# Side-chain replacements in a nanobody directed at the phosphatase NudJ

## The starting complex

The starting design is a 116-residue nanobody (VHH) set against NudJ, a phosphatase from Gammaproteobacteria.

Target sequence: MIATIAQDSPRWRPNATVAAVIADGDRFLLVEESDPSTGATVFNQPAGHLEPGEGLIAAVEREVLEETRWHCHVSNYLGVALYTGGNGVTYLRHTFVATALTHDPTKALDPSIIAVHWFSLDEIRHRSQQLRSPLVYKAIEQFIKGQWAPLSLVVDL

Starting nanobody: EVQLVESGGGLVQAGGSLGLSCSASGLLIRFLYMGWYRQAPGKQREFVARISYAGTTEYADTVKGRFTISRDNAKNTVYLQMNSLKPEDTAVYYCSSSLFLDDTYWGQGTLVTVSS

Structure prediction before any mutation:
């Protein structure tokens, strides 16, 4: 009997992503970006994929800098959200609370970023049809409700 | 959980003054519009005052010049100073806020009675 070499499909995996809720006064830092699946212009928190070998907090700091030109300090964890988009891709999005520290206008923005905005909650509500996903609202809701967990819940071994 | 808790209601003579406060918990008010409404017996709840996250105020015509809404975001508290009170100001006063269009929060109310 010739044993077939196991050619198993890779285990199904969601896309692990990170995001930051960053507030200054009564406003939130959002990015205006092109949605790669539809080509539409959408608004999101600064967010992106976790990269190989990268810690979650470092990933947040990197994405915020790349997408907004802000250096930031991550202070809290807001939690993980599971969301399957219209393209069938499932995201595990880890969202953090961060503070904008310094702006570095010499950094090139990520090419997918059209603009960076500081929006009030009312301005975000007005743009509800242009939010990239329900996760954008959910993250802001959790933030305003003070659902801020300690960073000690996030272990990077 | 979100709670809005009003305090400062009571009995006051016409022409007098009274200060109301609304303490919020489970909700960071600095991002939100905050408002006061009132309901007299047998009447519908009516708008009294509103303050934006930027501090812009709006008042019902019946209270303009007499009532002042203010906020203290550090204390997570909103205030209504009521001067030159009239018997028609007698009502239960409610603090309110909305997080998104479908999420309106109300306090339990505080009774203000203005005697002639």
């Amino acid at each position: 009997m010739i044993a077939t070499i196991a050619q198993d499909s890779p285990r199904w995996r969601p896309n692990a992503t990170v995001a930051a809720v960053i507030a200054d006064g009564d406003r939130f830092l959002l990015v205006e970006e092109s949605d790669p699946s539809t080509g539409a212009t959408v608004f999101n928190q600064p967010a992106g994929h976790l990269e190989p070998g990268e810690g979650l907090i470092a990933a947040v700091e990197r994405e915020v800098l790349e997408e907004t030109r802000w250096h930031c300090h991550v202070s809290n964890y807001l939690g993980v959200a599971l969301y399957t988009g219209g393209n069938g891709v499932t995201y595990l999005r880890h969202t953090f609370v961060a503070t904008a520290l310094t702006h570095d206008p010499t950094k090139a923005l990520d090419p997918s970023i059209i603009a960076v905005h500081w929006f009030s909650l009312d301005e975000i509500r007005h743009r509800s049809q242009q939010l990239r996903s329900p996760l954008v609202y959910k993250a802001i809701e959790q933030f305003i409700k003070g659902q801020w967990a300690p960073l000690s819940l996030v272990v990077d071994l | 959980e979100v709670q809005l808790v009003e305090s400062g209601g009571g009995l006051v003579q016409a022409g007098g003054s009274l200060g109301l406060s609304c303490s919020a918990s489970g909700l960071l008010i600095r991002f939100l519009y905050m408002g006061w409404y009132r309901q007299a017996p047998g009447k519908q709840r009516e708008f009294v005052a509103r303050i934006s996250y930027a501090g812009t105020t709006e008042y019902a015509d019946t209270v303009k010049g007499r009532f002042t809404i203010s906020r203290d975001n550090a204390k997570n508290t909103v205030y209504l100073q009521m001067n030159s009170l009239k018997p028609e100001d007698t009502a239960v006063y409610y603090c309110s806020s909305s997080l998104f269009l479908d999420d309106t929060y109300w306090g339990q109310g505080t009774l203000v009675t203005v005697s002639s």

All structures and binding changes described here are computational predictions, not experimental observations. Residues are numbered sequentially along each chain, without an antibody numbering scheme.

In CDR1, Phe31 lies against the target's Ala23, Asp26, Phe28, Phe143 and Ile144. The binder's Leu28 and Leu32 also meet Ile144, with Leu28 adding a backbone hydrogen bond, while its Arg30 bonds to the backbone of target Gly25. In CDR2, Tyr53 reaches the target's Asp26, Ser120 and Asp122. In CDR3, Leu99 and Phe100 rest on the target's helices, and Tyr105 hydrogen-bonds to target Lys145.

Each mutant is made from, and compared with, the baseline, meaning the best design so far. All replacements are in the binder.

## CDR2 and CDR3 near the target's Asp122 and Arg125

The modelled interface after Y53F/F100A is plausibly as stable as before. Phe53 keeps the tyrosine's packing but lacks the hydroxyl that bonded to target Ser120. Ala100 gives up the ring's contacts with target Leu121 and Tyr137 and only grazes Arg125 and Glu141, while the binder's Leu99 gains a backbone hydrogen bond to Tyr137. These losses and gains may offset one another, and the baseline is unchanged.

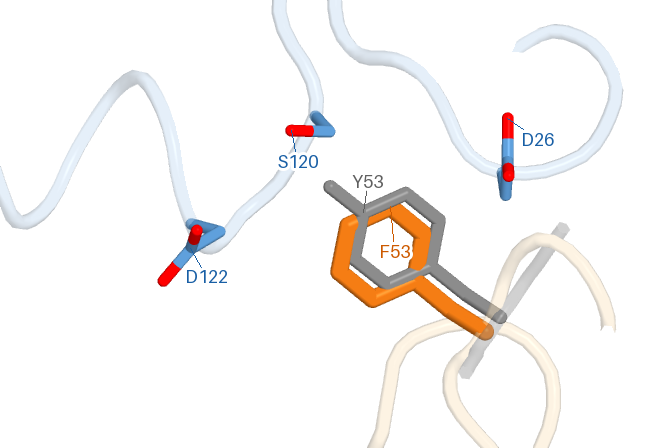
Y53F beside target Asp26, Ser120 and Asp122, with the old side chain in gray, the new one in orange and target residues in blue. Throughout, dashed lines are the polar contacts of just the one model drawn; the description keeps to bonds found in a majority of the models.

Within the binder, S98E increases predicted affinity for the target. Ser98, in CDR3, only brushes target Arg125, and Glu98 makes no persistent contact, so the contacts do not explain the gain. Longer-range attraction between the carboxylate and the arginine is one possibility. This mutant becomes the baseline.

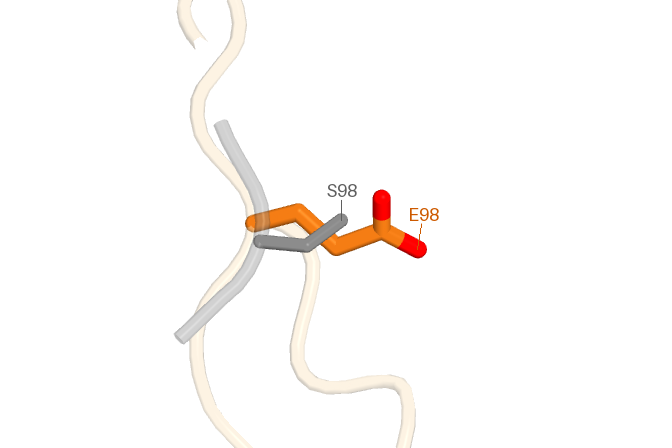
S98E, with no target residue close enough to be drawn.

## CDR1 and CDR3 around the target's Ile144 and Leu121

F31H sharply lowers predicted affinity. Phe31 sits in a largely nonpolar patch formed by target Ala23, Phe28, Phe143 and Ile144, whereas with histidine the binder finds no reliable placement. A smaller, more polar ring probably suits this patch poorly, and it is not retained.

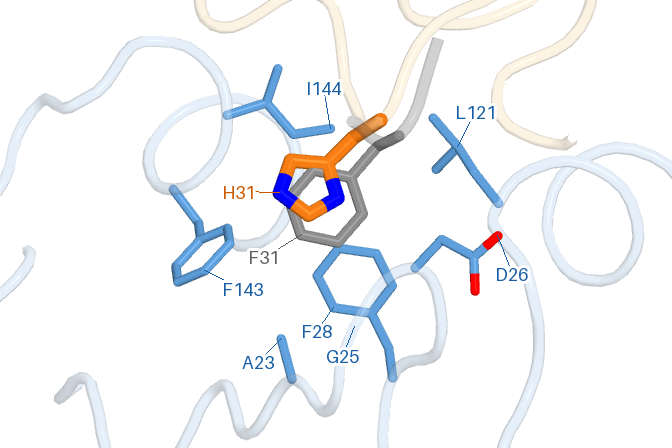
F31H among target Ala23, Asp26, Phe28, Phe143 and Ile144.

Given L99W/F100I, the binder is expected to bind worse. Trp99 keeps target Ile144 but trades Lys145 for Glu141. Ile100 keeps Leu121, Arg125 and Tyr137 but loses Glu141, and the binder's Tyr53 gains a hydrogen bond to target Asp122. The bulky indole or the branched isoleucine may fit the helices less well, but their effects cannot be separated. Both are dropped.

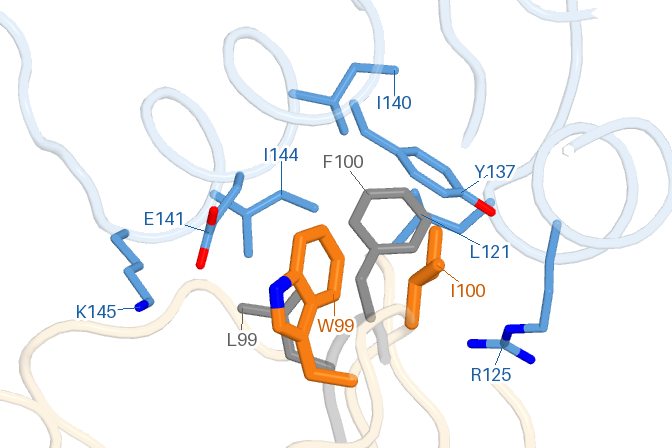
L99W/F100I against target Leu121, Arg125, Tyr137, Glu141, Ile144 and Lys145.

The binder with F31M is predicted to fall far below the baseline. The packing of Phe31 around target Phe28 and Ile144 gives way to a complex with no dependable arrangement. Methionine is nonpolar but flexible, which suggests that hydrophobicity alone is insufficient here. Phe31 stays.

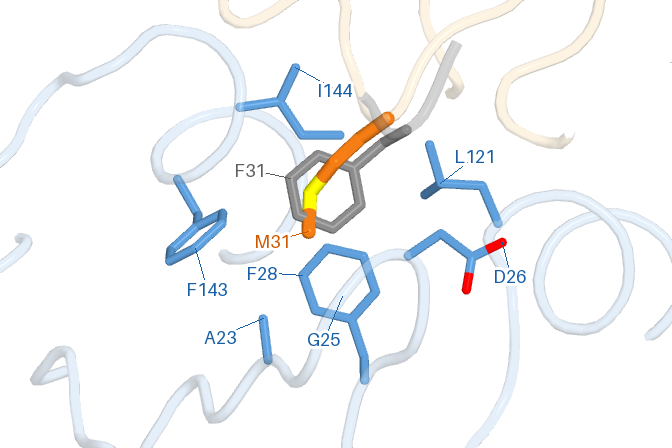
F31M near target Ala23, Phe28, Phe143 and Ile144.

After Y33I, the modelled interface is plausibly far less stable. Tyr33, in CDR1, makes only marginal contact with target Asp122, yet the isoleucine mutant cannot be placed with confidence. So small a contact does not account for the loss, and the tyrosine may instead support the binder's own loops. It is kept.

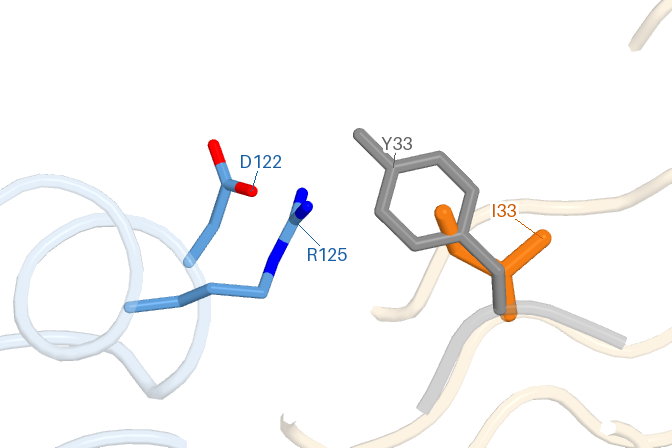
Y33I near target Asp122 and Arg125.

The T56S/F100S change increases the binder's computed affinity. Position 56, in CDR2, has no lasting target contact with either side chain. Ser100 gives up the ring's packing on target Leu121, Arg125, Tyr137 and Glu141, and the binder's Leu99 gains a backbone hydrogen bond to Tyr137, as it did in the Ala100 mutant. A small residue at 100 may let the CDR3 backbone approach the target, although neither replacement is tested alone. Both enter the baseline.

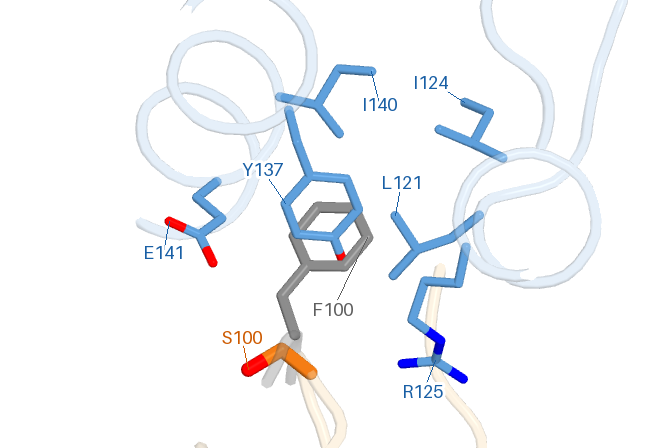
F100S facing target Leu121, Arg125, Tyr137 and Glu141.

On this baseline, F31M greatly lowers predicted affinity. Met31 now has a defined position against target Asp26, Phe28, Phe143 and Ile144, but misses Ala23. It appears to fill the patch less completely than the flat phenyl ring, and is set aside.

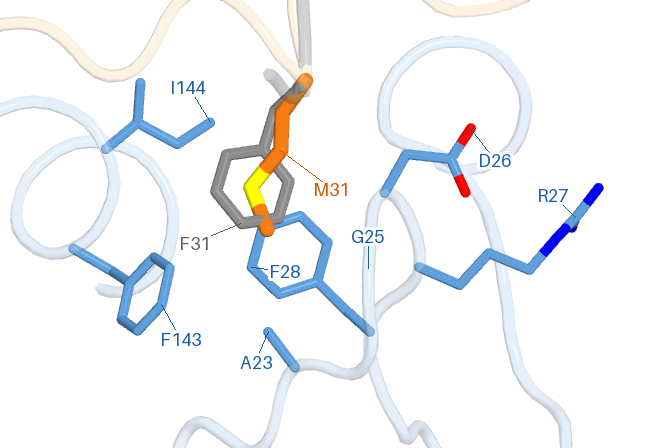
F31M with target Ala23, Asp26, Phe28, Phe143 and Ile144.

If the binder carries L32F, it is expected to bind much worse. Leu32, in CDR1, rests on target Ile144, while the phenylalanine mutant yields no trustworthy bound structure. The larger, rigid ring may crowd this part of the interface, and Leu32 remains.

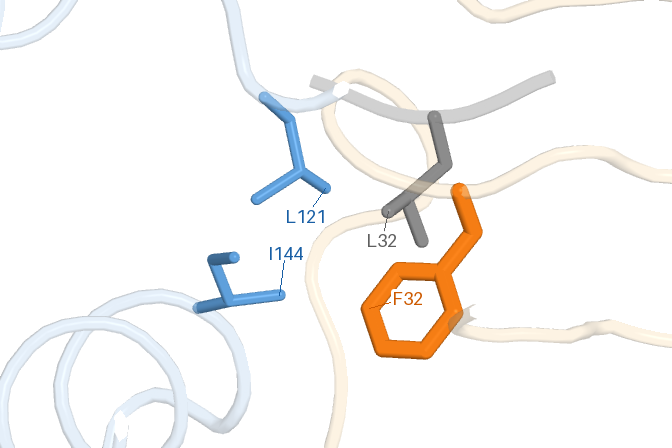
L32F beside target Leu121 and Ile144.

## CDR2 at the target's Asp26 loop

The binder with A54N roughly matches the baseline in predicted binding. Both alanine and asparagine merely skim target Asp26, so the added amide appears to find no useful partner. Ala54 is retained.

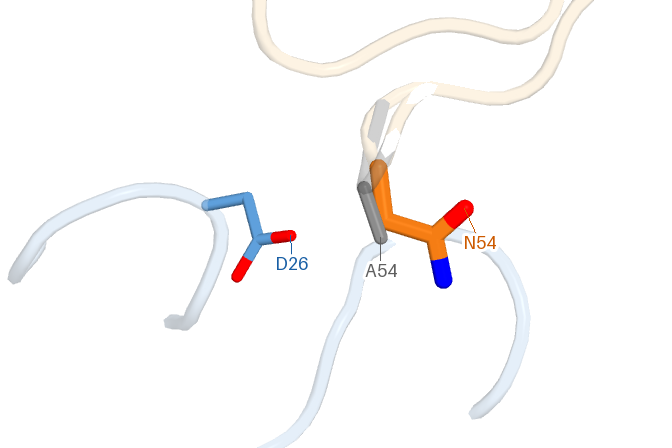
A54N next to target Asp26.

The modelled interface after Y53S is plausibly much more stable. Tyr53 spans target Asp26, Ser120 and Asp122 and bonds to Ser120, whereas Ser53 contacts only Asp26 and hydrogen-bonds to it. Elsewhere, the binder's Leu27 now packs against target Ile144, and its Glu98 forms a salt bridge with target Arg125. A short hydroxyl side chain suits the acidic loop, and removing the ring may let the whole binder settle more favorably. This mutant becomes the baseline.

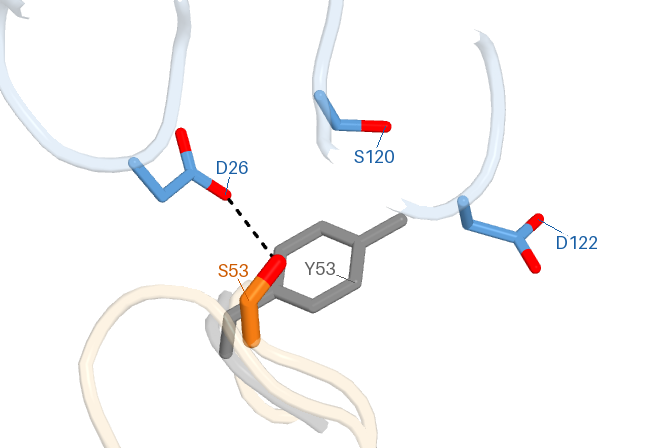
Y53S with target Asp26, Ser120 and Asp122.

## CDR1 and CDR3 along the target's helical face

Within the binder, L27P/Y33M decreases predicted affinity. Pro27 retains only a faint touch on target Ile144 and Lys145, and Met33 loosens the packing that Tyr33 now makes on target Asp122. The binder's Val2 and Tyr105 also lose their contacts with Lys145. Proline may distort CDR1, though either replacement could be responsible, and neither is kept.

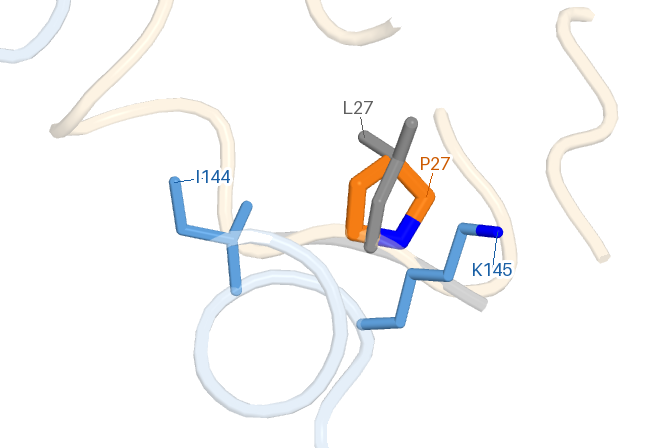
L27P near target Ile144 and Lys145.

F31L/E98Y steeply lowers computed affinity. Leu31, like methionine, fails to reach target Ala23. Tyr98 exchanges the salt bridge with target Arg125 for a backbone hydrogen bond, and the binder's Val2 and Leu27 come away from target Lys145 and Ile144, respectively. Incomplete packing and the lost charge pair could both contribute. The baseline stands.

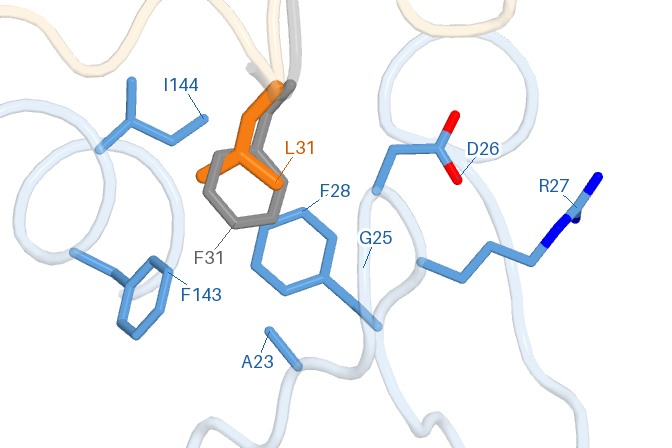
F31L among target Ala23, Asp26, Phe28, Phe143 and Ile144.

With L99Y/Y105F, the binder is expected to bind less well. Tyr99 keeps the backbone bond to target Tyr137 and the packing on Glu141 and Lys145, but loses Ile144 and the backbone bond to Arg125. Phe105 has no hydroxyl to offer Lys145 and makes no stable contact. Either loss could explain the result, and the pair is discarded.

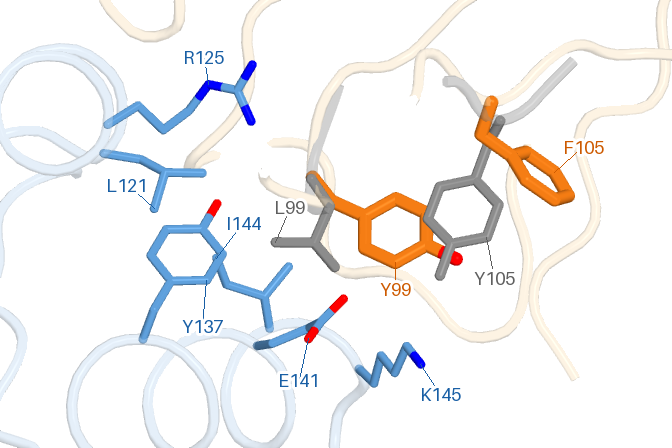
L99Y/Y105F near target Arg125, Tyr137, Glu141, Ile144 and Lys145.

With Ser53 in place, the F31M mutant is predicted to underperform the baseline by a wide margin. Met31 picks up target Gly25 but again misses Ala23. The binder's Leu27 leaves target Ile144, and its Arg30 loses the bond to Gly25, suggesting that the phenyl ring also positions its CDR1 neighbors. Phe31 is retained.

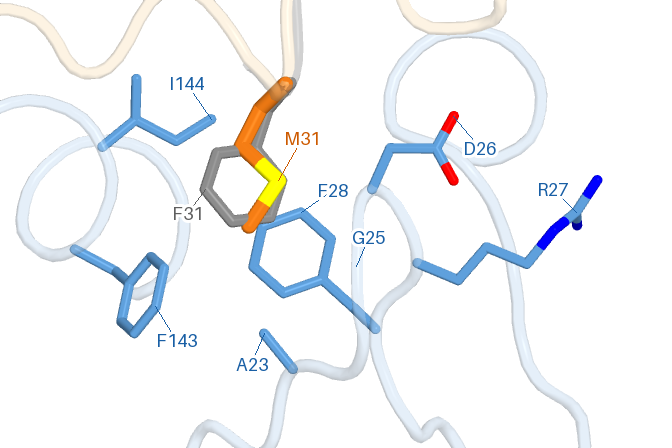
F31M beside target Ala23, Gly25, Asp26, Phe28, Phe143 and Ile144.

After R30S/L101V, the modelled interface is plausibly less stable. Ser30 loses the hydrogen bond to the backbone of target Gly25 and only grazes Asp26. Val101, in CDR3, loses the leucine's packing on target Arg125, Ser128 and Tyr137. The binder's Val2 and Leu27 contacts and its Ser100 backbone bond to Arg125 also disappear, while its Asp103 approaches the like-charged target Glu141. Both new side chains may be too short, but their shares are unresolved, and neither is carried forward.

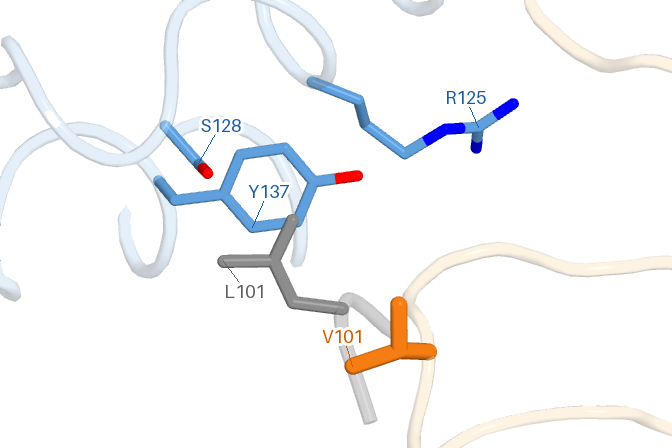
L101V near target Arg125, Ser128 and Tyr137.

## The resulting design

The best design carries Y53S/T56S/S98E/F100S. Its interface is modelled with confidence, and it is predicted to bind far better than the starting nanobody.

Final nanobody: EVQLVESGGGLVQAGGSLGLSCSASGLLIRFLYMGWYRQAPGKQREFVARISSAGSTEYADTVKGRFTISRDNAKNTVYLQMNSLKPEDTAVYYCSSELSLDDTYWGQGTLVTVSS

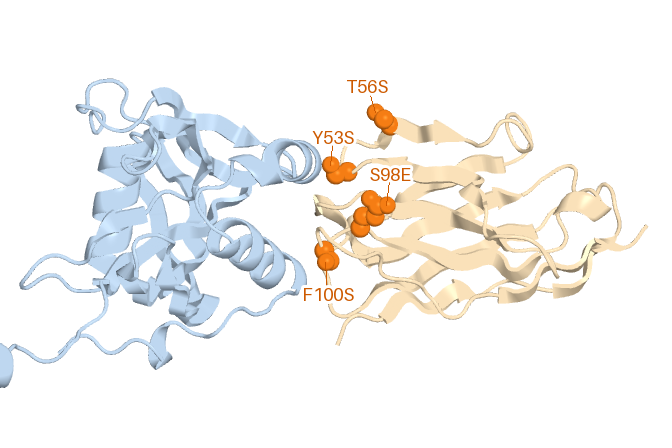
The final complex, with the target in pale blue, the binder in pale orange and side chains that differ from the start as orange spheres.

## What the target wants from a binder

The predictions favor a nonpolar CDR1 cluster around target Ile144, with phenylalanine at binder position 31 reaching Ala23 and leucines at 27, 28 and 32. Histidine or methionine at 31, phenylalanine at 32 and isoleucine in place of Tyr33 each bring a large predicted loss and are best avoided.

At the polar edges, they favor a small hydrogen-bonding serine at 53 for target Asp26 and a glutamate at 98 opposite target Arg125. A small residue at 100 accompanies hydrogen bonding between the CDR3 backbone and the target, while positions 54 and 56 show little direct involvement.

On the weaker evidence of paired replacements, the predictions also favor leucines at 99 and 101 against the helices, Arg30 for the backbone of target Gly25 and Tyr105 for target Lys145. Mutants with an aromatic residue at 99, proline at 27 or shortened side chains at 30 and 101 are all predicted to bind worse.